How does a small protein hold on to a surface where acidic side chains crowd around a patch of nonpolar ones? Carboxylates are costly to take out of water unless they find a partner, while nonpolar groups favor being covered. That is the problem posed by this site on a bacterial transglutaminase-like domain-containing protein. All structures here are computed, and each effect on binding is a model's judgment of the interface rather than a measurement.

The target sequence is MPADSPGSPKKALLATLREQAQARGILTPDAGLSADRVFSLVRDMDYQRASSREPEATIKEWRGTCSGKHYLLKALFEEIGYQVKLVMCPHWFTDENTGGFPDDLKALLAGGPVPDVHTFLMIDTGESWTQVDATWPLWAGPLGLTVNQRFQPGVDMELACEPEEFLEVPAGEDPQKFKERLIKSFCGSNSSTRERFIQEMANWLTRQAPAPDP

The starting minibinder, 69 residues long, is MLTEEERALFREYYREIMGEEFPGLTLEELMQDPGVQAVIKAAAQSDDKAKSKRKLRAAILRAARFPRS

A model of the two together, with the target as the first chain:
């Protein structure tokens, strides 16, 4: 009784993901949930804040920013049987690396680069770690965002940011508390500017997203 | 895997990116990393030198933090 053992009354997240994807018409009844499919479903959730960063909220609302998506994807990959590390990287949004962003979003860079802390995964595939980043939905590639087409063990994905450093979340620590400490130390007085930039970026992507019933 | 030209390009960009900083792996160890190799091969085909160097820096950092041993 792995995910549903006596000490854990919760339904498996993989089962919840399948049900929600089917209900939304994204997953056909005959499609399996390979690791690649799980990655693709989470990747293509809306880039927007959910009511919380808990995996259940992310699935129910079918949206998340890098934190919500990667906390969910970590839990899903662990149910599949992978060992997974959350990794965080301080980085900057700059005029140079945001060339595809709309003018109103780039205007927020007028006072200088905007700091952020990105969250992604490293997955143990048996021989080496695989870098995984599900931040941007696939349709966002034409906007100039770095999107990843598929998950393949042993094949690193490109990150959604240009990292200054990699900081692994310690085992057993609440990843959101760890991230909040990093935001405070790296962003400092720019924390509210970071918050606004991320929200406006999420709003932009929500406006750009394809209609759910094409 | 890397050609002599690709190795030379890696050394040039490495010096510009890292200066004298040691990232945690030697140049030879980094050149054996598949991710670093892929980035250098793409850089050899790219007109955008600045973007290629930023991508290479990310690949060096990834390789050093999570060695493939």

The binder docks through its fourth helix and the loop after it. Its Arg54, Lys55 and Arg65 form salt bridges with target Glu162, Glu158 and Glu165 respectively, while its Arg62 and Arg68 pair with target Asp156. Binder Ala58, Leu61 and Phe66 supply nonpolar contacts. Each step edits the template, meaning the best design so far.

What does Leu27→Glu do in the binder's second helix?

It is predicted to strengthen binding, and Glu27 enters the template. Neither side chain has a lasting contact with the target, so the contacts do not explain the gain.

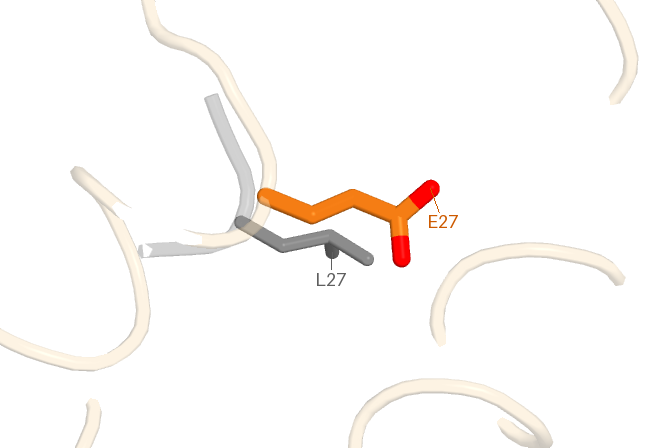
Leu27→Glu is shown with the old side chain gray and the new one orange; target residues, otherwise blue, are too distant to draw. Each close-up shows one of several predicted models, with close polar atoms joined by dashes; the description keeps to bonds found in a majority of the models.

How do Arg15→Ser, Val39→Thr, Ala42→Glu and Arg65→Gln fare together?

Predicted affinity is about the same, and the template stays. Only position 65 meets the target: arginine rests against target Phe166, whereas glutamine hydrogen-bonds to its backbone. That bond may help offset contacts lost by binder Arg54 and Arg57.

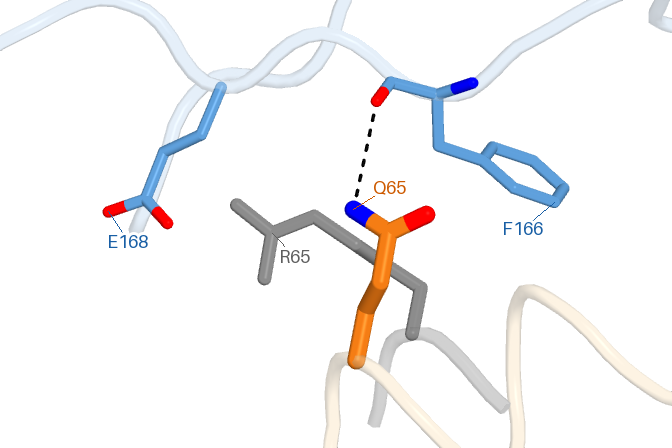
Arg65→Gln is shown with target Phe166 and Glu168.

What about Leu9→Arg and Tyr14→Phe in the first helix?

The pair ranks level with the template and is not kept. Both positions stay clear of the target.

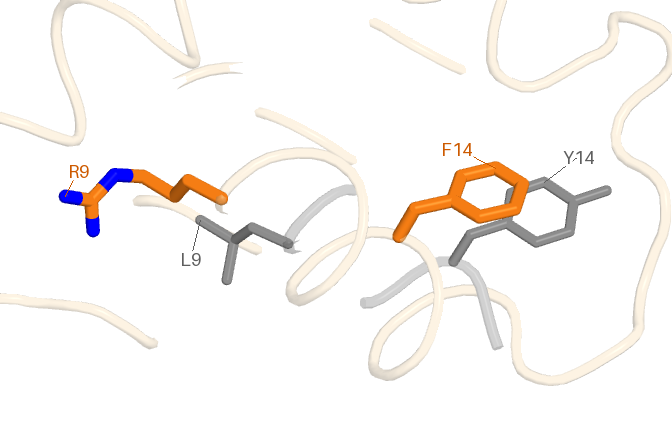
Leu9→Arg and Tyr14→Phe appear with no target residue nearby.

What follows from Ala58→Val in the docking helix?

The predicted effect is negative. Alanine sits against target Pro163, and valine also reaches Phe166. The surrounding salt bridges rearrange: new ones form, but binder Arg54 loses target Glu162 and binder Lys55 loses Glu158. The branched side chain probably changes how the helix seats.

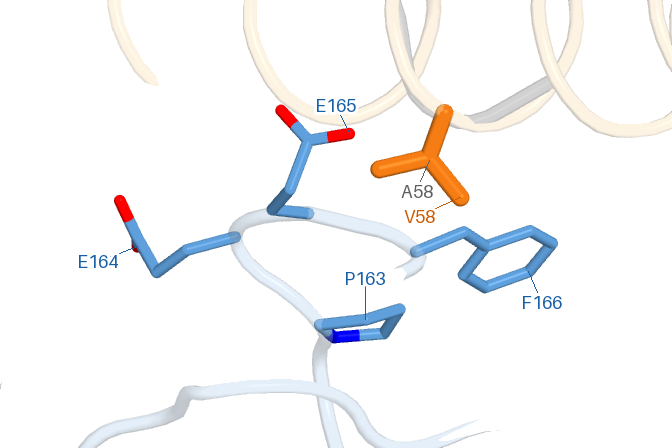
Ala58→Val is shown by target Pro163 through Phe166, with the old binder laid onto the new pose.

Does Glu20→Pro matter?

Predicted binding is essentially unchanged, so the template stands. Proline restricts the backbone of this binder loop, but neither residue engages the target.

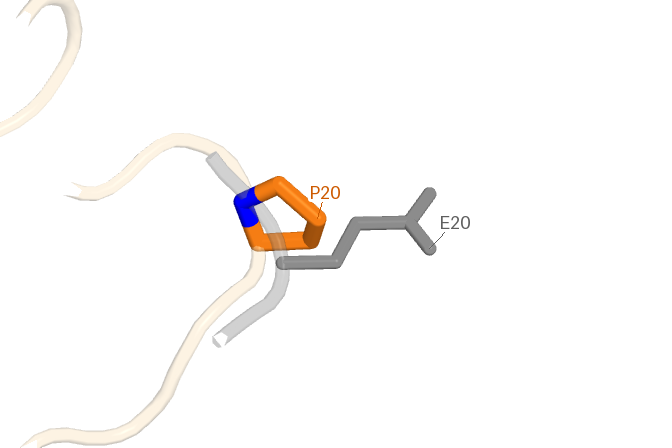
Glu20→Pro appears without target neighbors.

And Ala44→Lys in the third helix?

The predicted effect is neutral, and the edit is dropped. A positive charge might suit an acidic target, but this one finds no steady partner there.

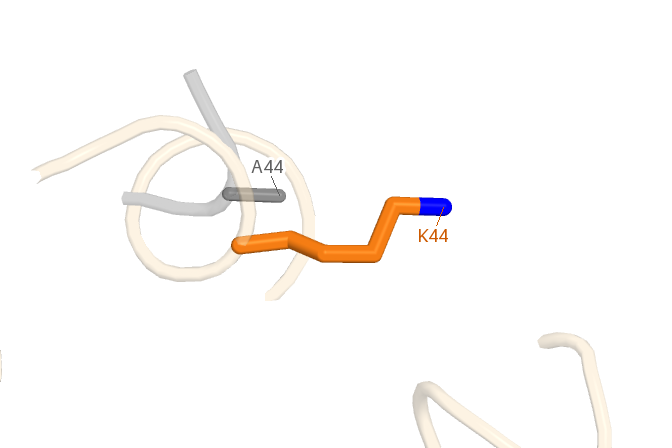
Ala44→Lys is shown with no target residue in range.

What comes of Arg57→Lys, Leu61→Phe, Arg62→Lys and Phe66→Tyr?

The design ranks about the same and is not adopted. Although the pose shifts, Lys57 preserves the hydrogen bonds to the target backbone at Pro163 and Glu164. Lys62 likewise keeps the salt bridge to target Asp156 and the bond to the backbone of Trp129. Phe61 reaches target Val87 and Met122, while Tyr66 leaves Val87 and hydrogen-bonds to Glu168. Conserving charge and ring character seems to allow a comparable fit.

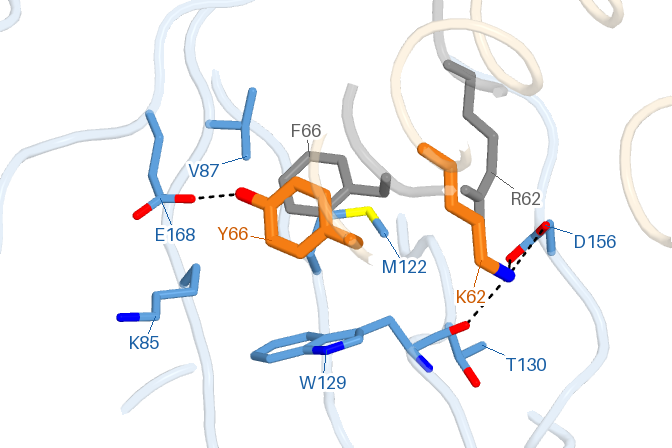
Arg62→Lys and Phe66→Tyr are shown with target Met122, Trp129, Asp156 and Glu168.

How does Arg62→Tyr with Phe66→Ile compare?

It is far less likely to bind, by the model, which cannot place it reliably. Tyrosine lacks the charge that pairs Arg62 with target Asp156, and isoleucine replaces the ring lying on target Val87 and Met122. Either loss could be responsible.

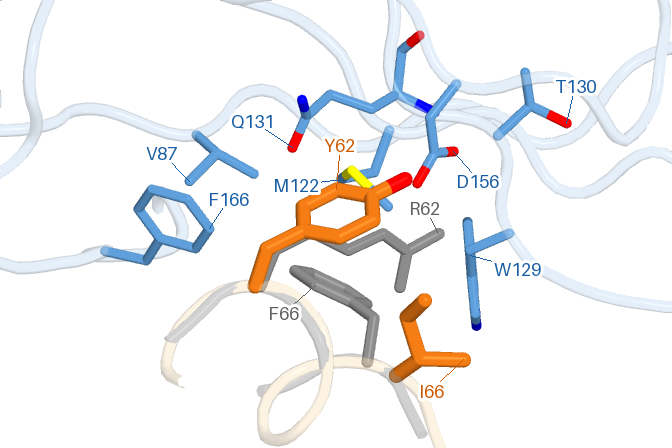
Arg62→Tyr and Phe66→Ile are overlaid on the earlier pose near target Val87, Met122, Trp129 and Asp156.

What happens with Glu4→Pro and Ala58→Arg?

Predicted affinity is lower. Position 4 is off the interface, and Arg58 still touches target Pro163. As with valine, however, binder Lys55 loses its bridge to target Glu158, and binder Arg54 no longer rests on Glu162. Bulk at 58 is the likelier cause, though the proline may contribute.

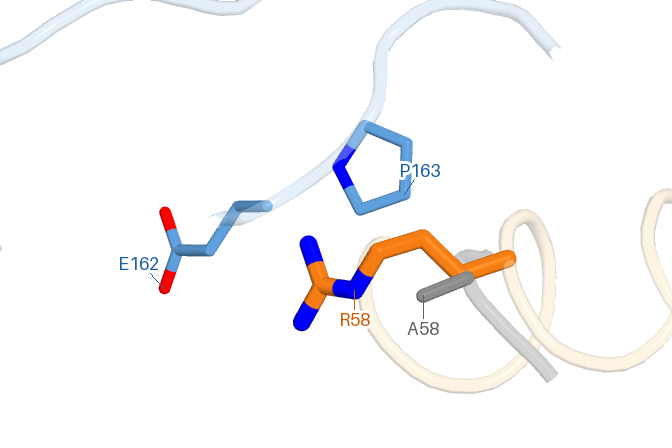
Ala58→Arg is shown beside target Glu162 and Pro163.

Where do Met18→Gly and Glu20→Pro lead?

The design ranks better, and both edits join the template. Neither loop position contacts the target, though binder Leu61 now settles against target Glu165. Since Pro20 alone is neutral, Gly18 appears to matter, by itself or with the proline, perhaps by reshaping the loop.

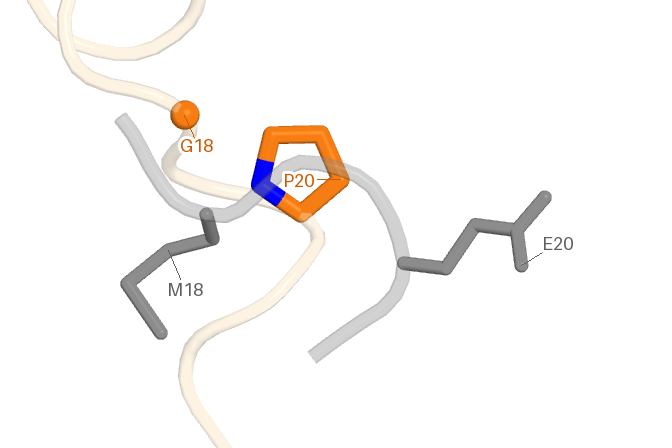
Met18→Gly and Glu20→Pro appear with no target residue close by.

What is the effect of Ala58→Arg with Arg65→Glu?

They are predicted to weaken binding greatly, and no dependable pose emerges. Arg65 pairs with target Glu165 in the template, so glutamate would replace attraction with repulsion. That plausibly compounds crowding at binder position 58.

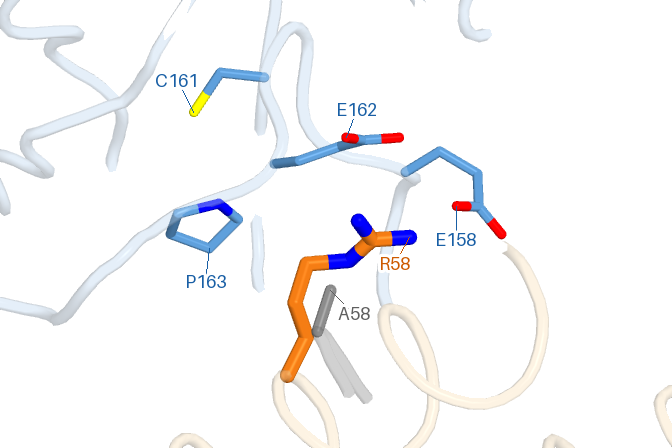
Ala58→Arg is shown with target Glu158, Cys161, Glu162 and Pro163.

How about Asp33→Glu, Gln45→Glu, Asp47→Lys and Ala63→Tyr?

Predicted affinity is higher, and all four pass into the template. Tyr63 grazes target Asp156, which alanine does not reach, while binder Arg68 loses its bridge to that residue. The other edited positions make no stable target contact. These changes do not explain the gain, and no single edit can be credited.

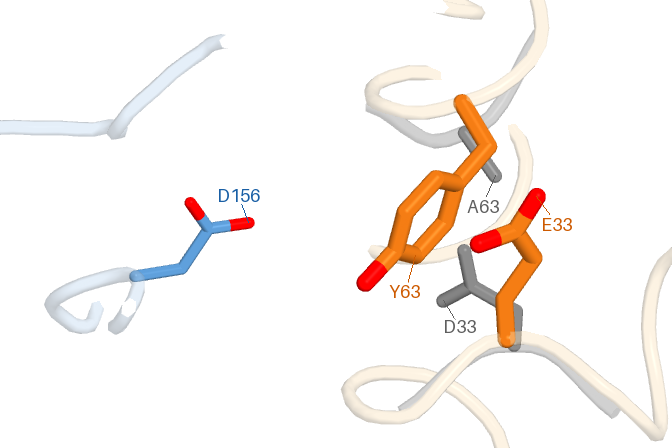
Ala63→Tyr and Asp33→Glu are shown with target Asp156.

What do Arg54→Lys, Arg62→Asp, Phe66→Tyr and Ser69→Asp bring?

The predicted effect is strongly negative, with no trustworthy placement of the binder. Lys54 conserves charge and Tyr66 appears in an earlier neutral combination, so suspicion falls on Asp62, which would face target Asp156 with a like charge. Asp69 could similarly repel target Glu127, which the serine brushes.

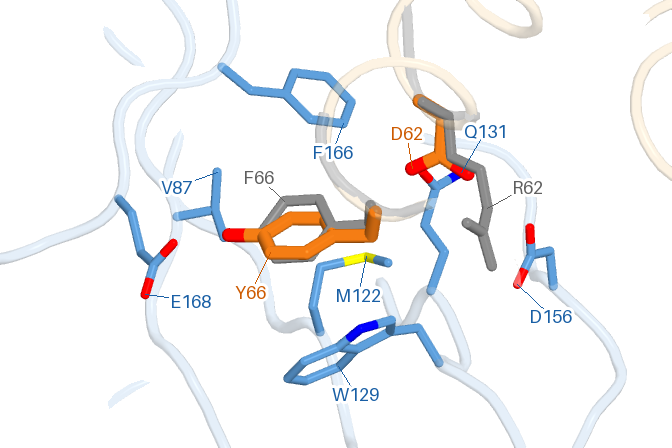
Phe66→Tyr and Arg62→Asp are overlaid on the earlier pose near target Met122, Trp129, Asp156 and Phe166.

And Lys55→His with Arg62→Asp?

This pair ranks far worse, and its pose is uncertain too. Histidine is mostly uncharged at neutral pH, making it a poor substitute in the bridge to target Glu158, and aspartate cannot form the bridge to Asp156. Their separate costs are unknown.

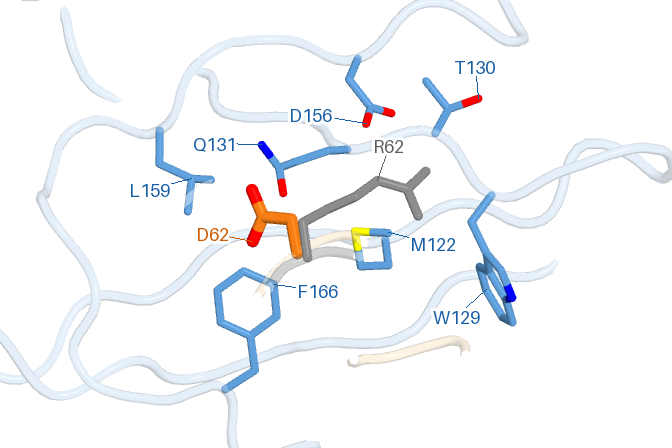
Arg62→Asp is overlaid on the earlier pose near target Trp129, Asp156 and Phe166.

What results from Lys55→His, Ala58→Trp, Phe66→Tyr and Ser69→Tyr?

Predicted affinity is much lower. His55 lacks the bridge to target Glu158, and Trp58 lies on Phe166 instead of Pro163. Binder Arg57 and Leu61 also lose contacts with that proline, suggesting that tryptophan displaces the helix. New hydrogen bonds from Tyr66 to target Glu168 and from Tyr69 to target Asp124 do not compensate.

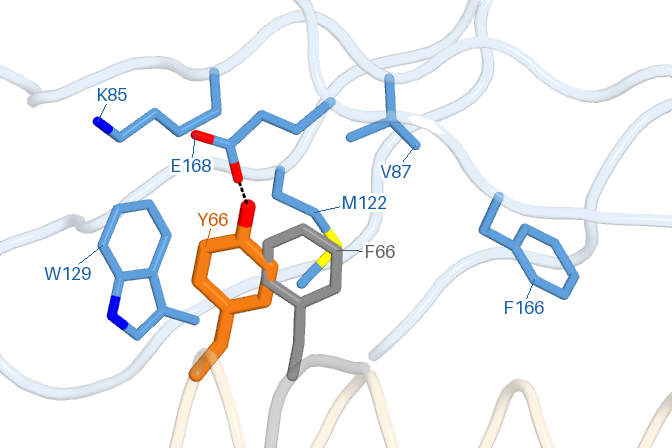
Phe66→Tyr is shown among target Val87, Met122, Trp129, Phe166 and Glu168.

What does Leu61→Tyr do alone?

By the model, it makes the design much less likely to bind. Leucine fits against target Pro163, Glu165 and Phe166, but tyrosine retains only Phe166. Binder Arg57 loses its bond to Pro163, and binder Arg65 loses its hold on Glu165 and Phe166. Phenylalanine is tolerated here alongside other edits, so the trouble may be the hydroxyl, or a ring without those accompanying changes.

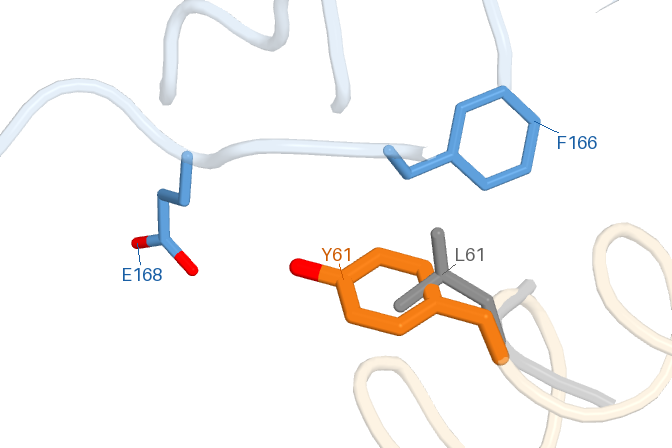
Leu61→Tyr is shown by target Phe166 and Glu168, with the old binder laid onto the new pose.

Does Arg68→Met change anything?

Predicted binding holds steady, as does the template. Arg68 has no lasting target contact by this point, and methionine only skims target Glu127, Ser128 and Trp129, so little seems lost or gained.

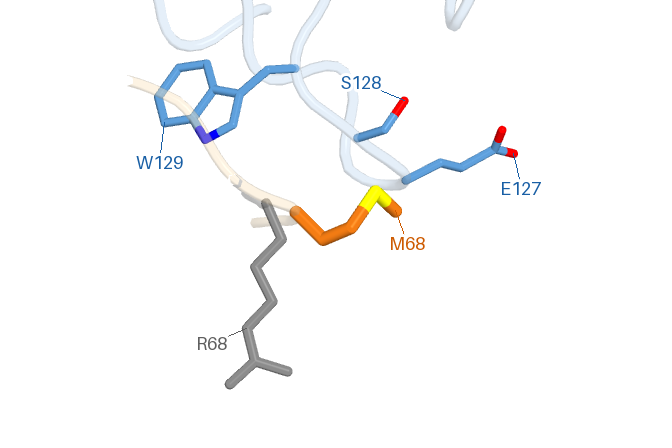
Arg68→Met is shown near target Glu127, Ser128 and Trp129.

How do Lys55→Asp and Arg68→Phe fare?

They are predicted to weaken binding. Phe68 gains a contact with target Ser128, but Asp55 gives up the bridge to target Glu158 and sits near the like charge of Glu162. The charge reversal is the more plausible cause.

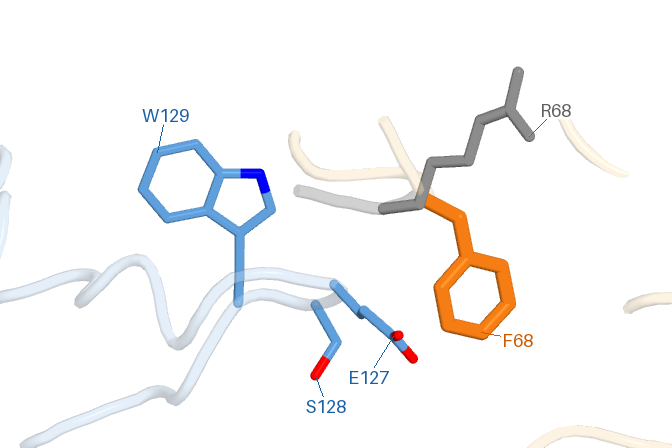
Arg68→Phe is shown beside target Glu127, Ser128 and Trp129.

Which design is best overall?

It is the template carrying Met18→Gly, Glu20→Pro, Leu27→Glu, Asp33→Glu, Gln45→Glu, Asp47→Lys and Ala63→Tyr. It ranks far better than the start, with a confidently predicted interface.

Its sequence is MLTEEERALFREYYREIGGPEFPGLTEEELMQEPGVQAVIKAAAESKDKAKSKRKLRAAILRYARFPRS

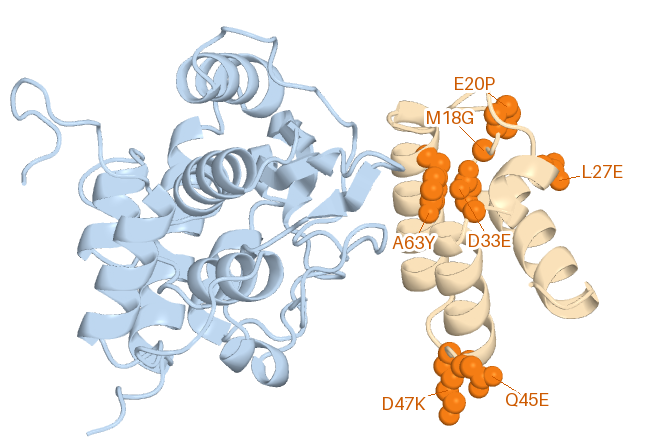
The final complex shows the target in pale blue and the binder in pale orange, with side chains that differ from the start as orange spheres.

What does this target want from a binder?

The predictions favor a helix with positive charges around a compact nonpolar center. Binder Arg54, Lys55, Arg62 and Arg65 pair with target Glu162, Glu158, Asp156 and Glu165 respectively, while Arg57 and Arg62 hydrogen-bond to the target backbone. In the center, the model prefers a small alanine at 58 against target Pro163 and leucine at 61, with an aromatic ring at 66 over target Val87, Met122, Trp129 and Phe166. Within combinations, it tolerates lysine at 57 and 62, glutamine at 65, phenylalanine at 61 and tyrosine at 66.

The predictions disfavor larger residues at 58 and tyrosine at 61. They also disfavor designs that lose the positive charge at 55 or 62 or place an acid at 65, though that evidence comes only from combined edits. Every predicted gain leaves the main contact residues in place and changes the binder around them.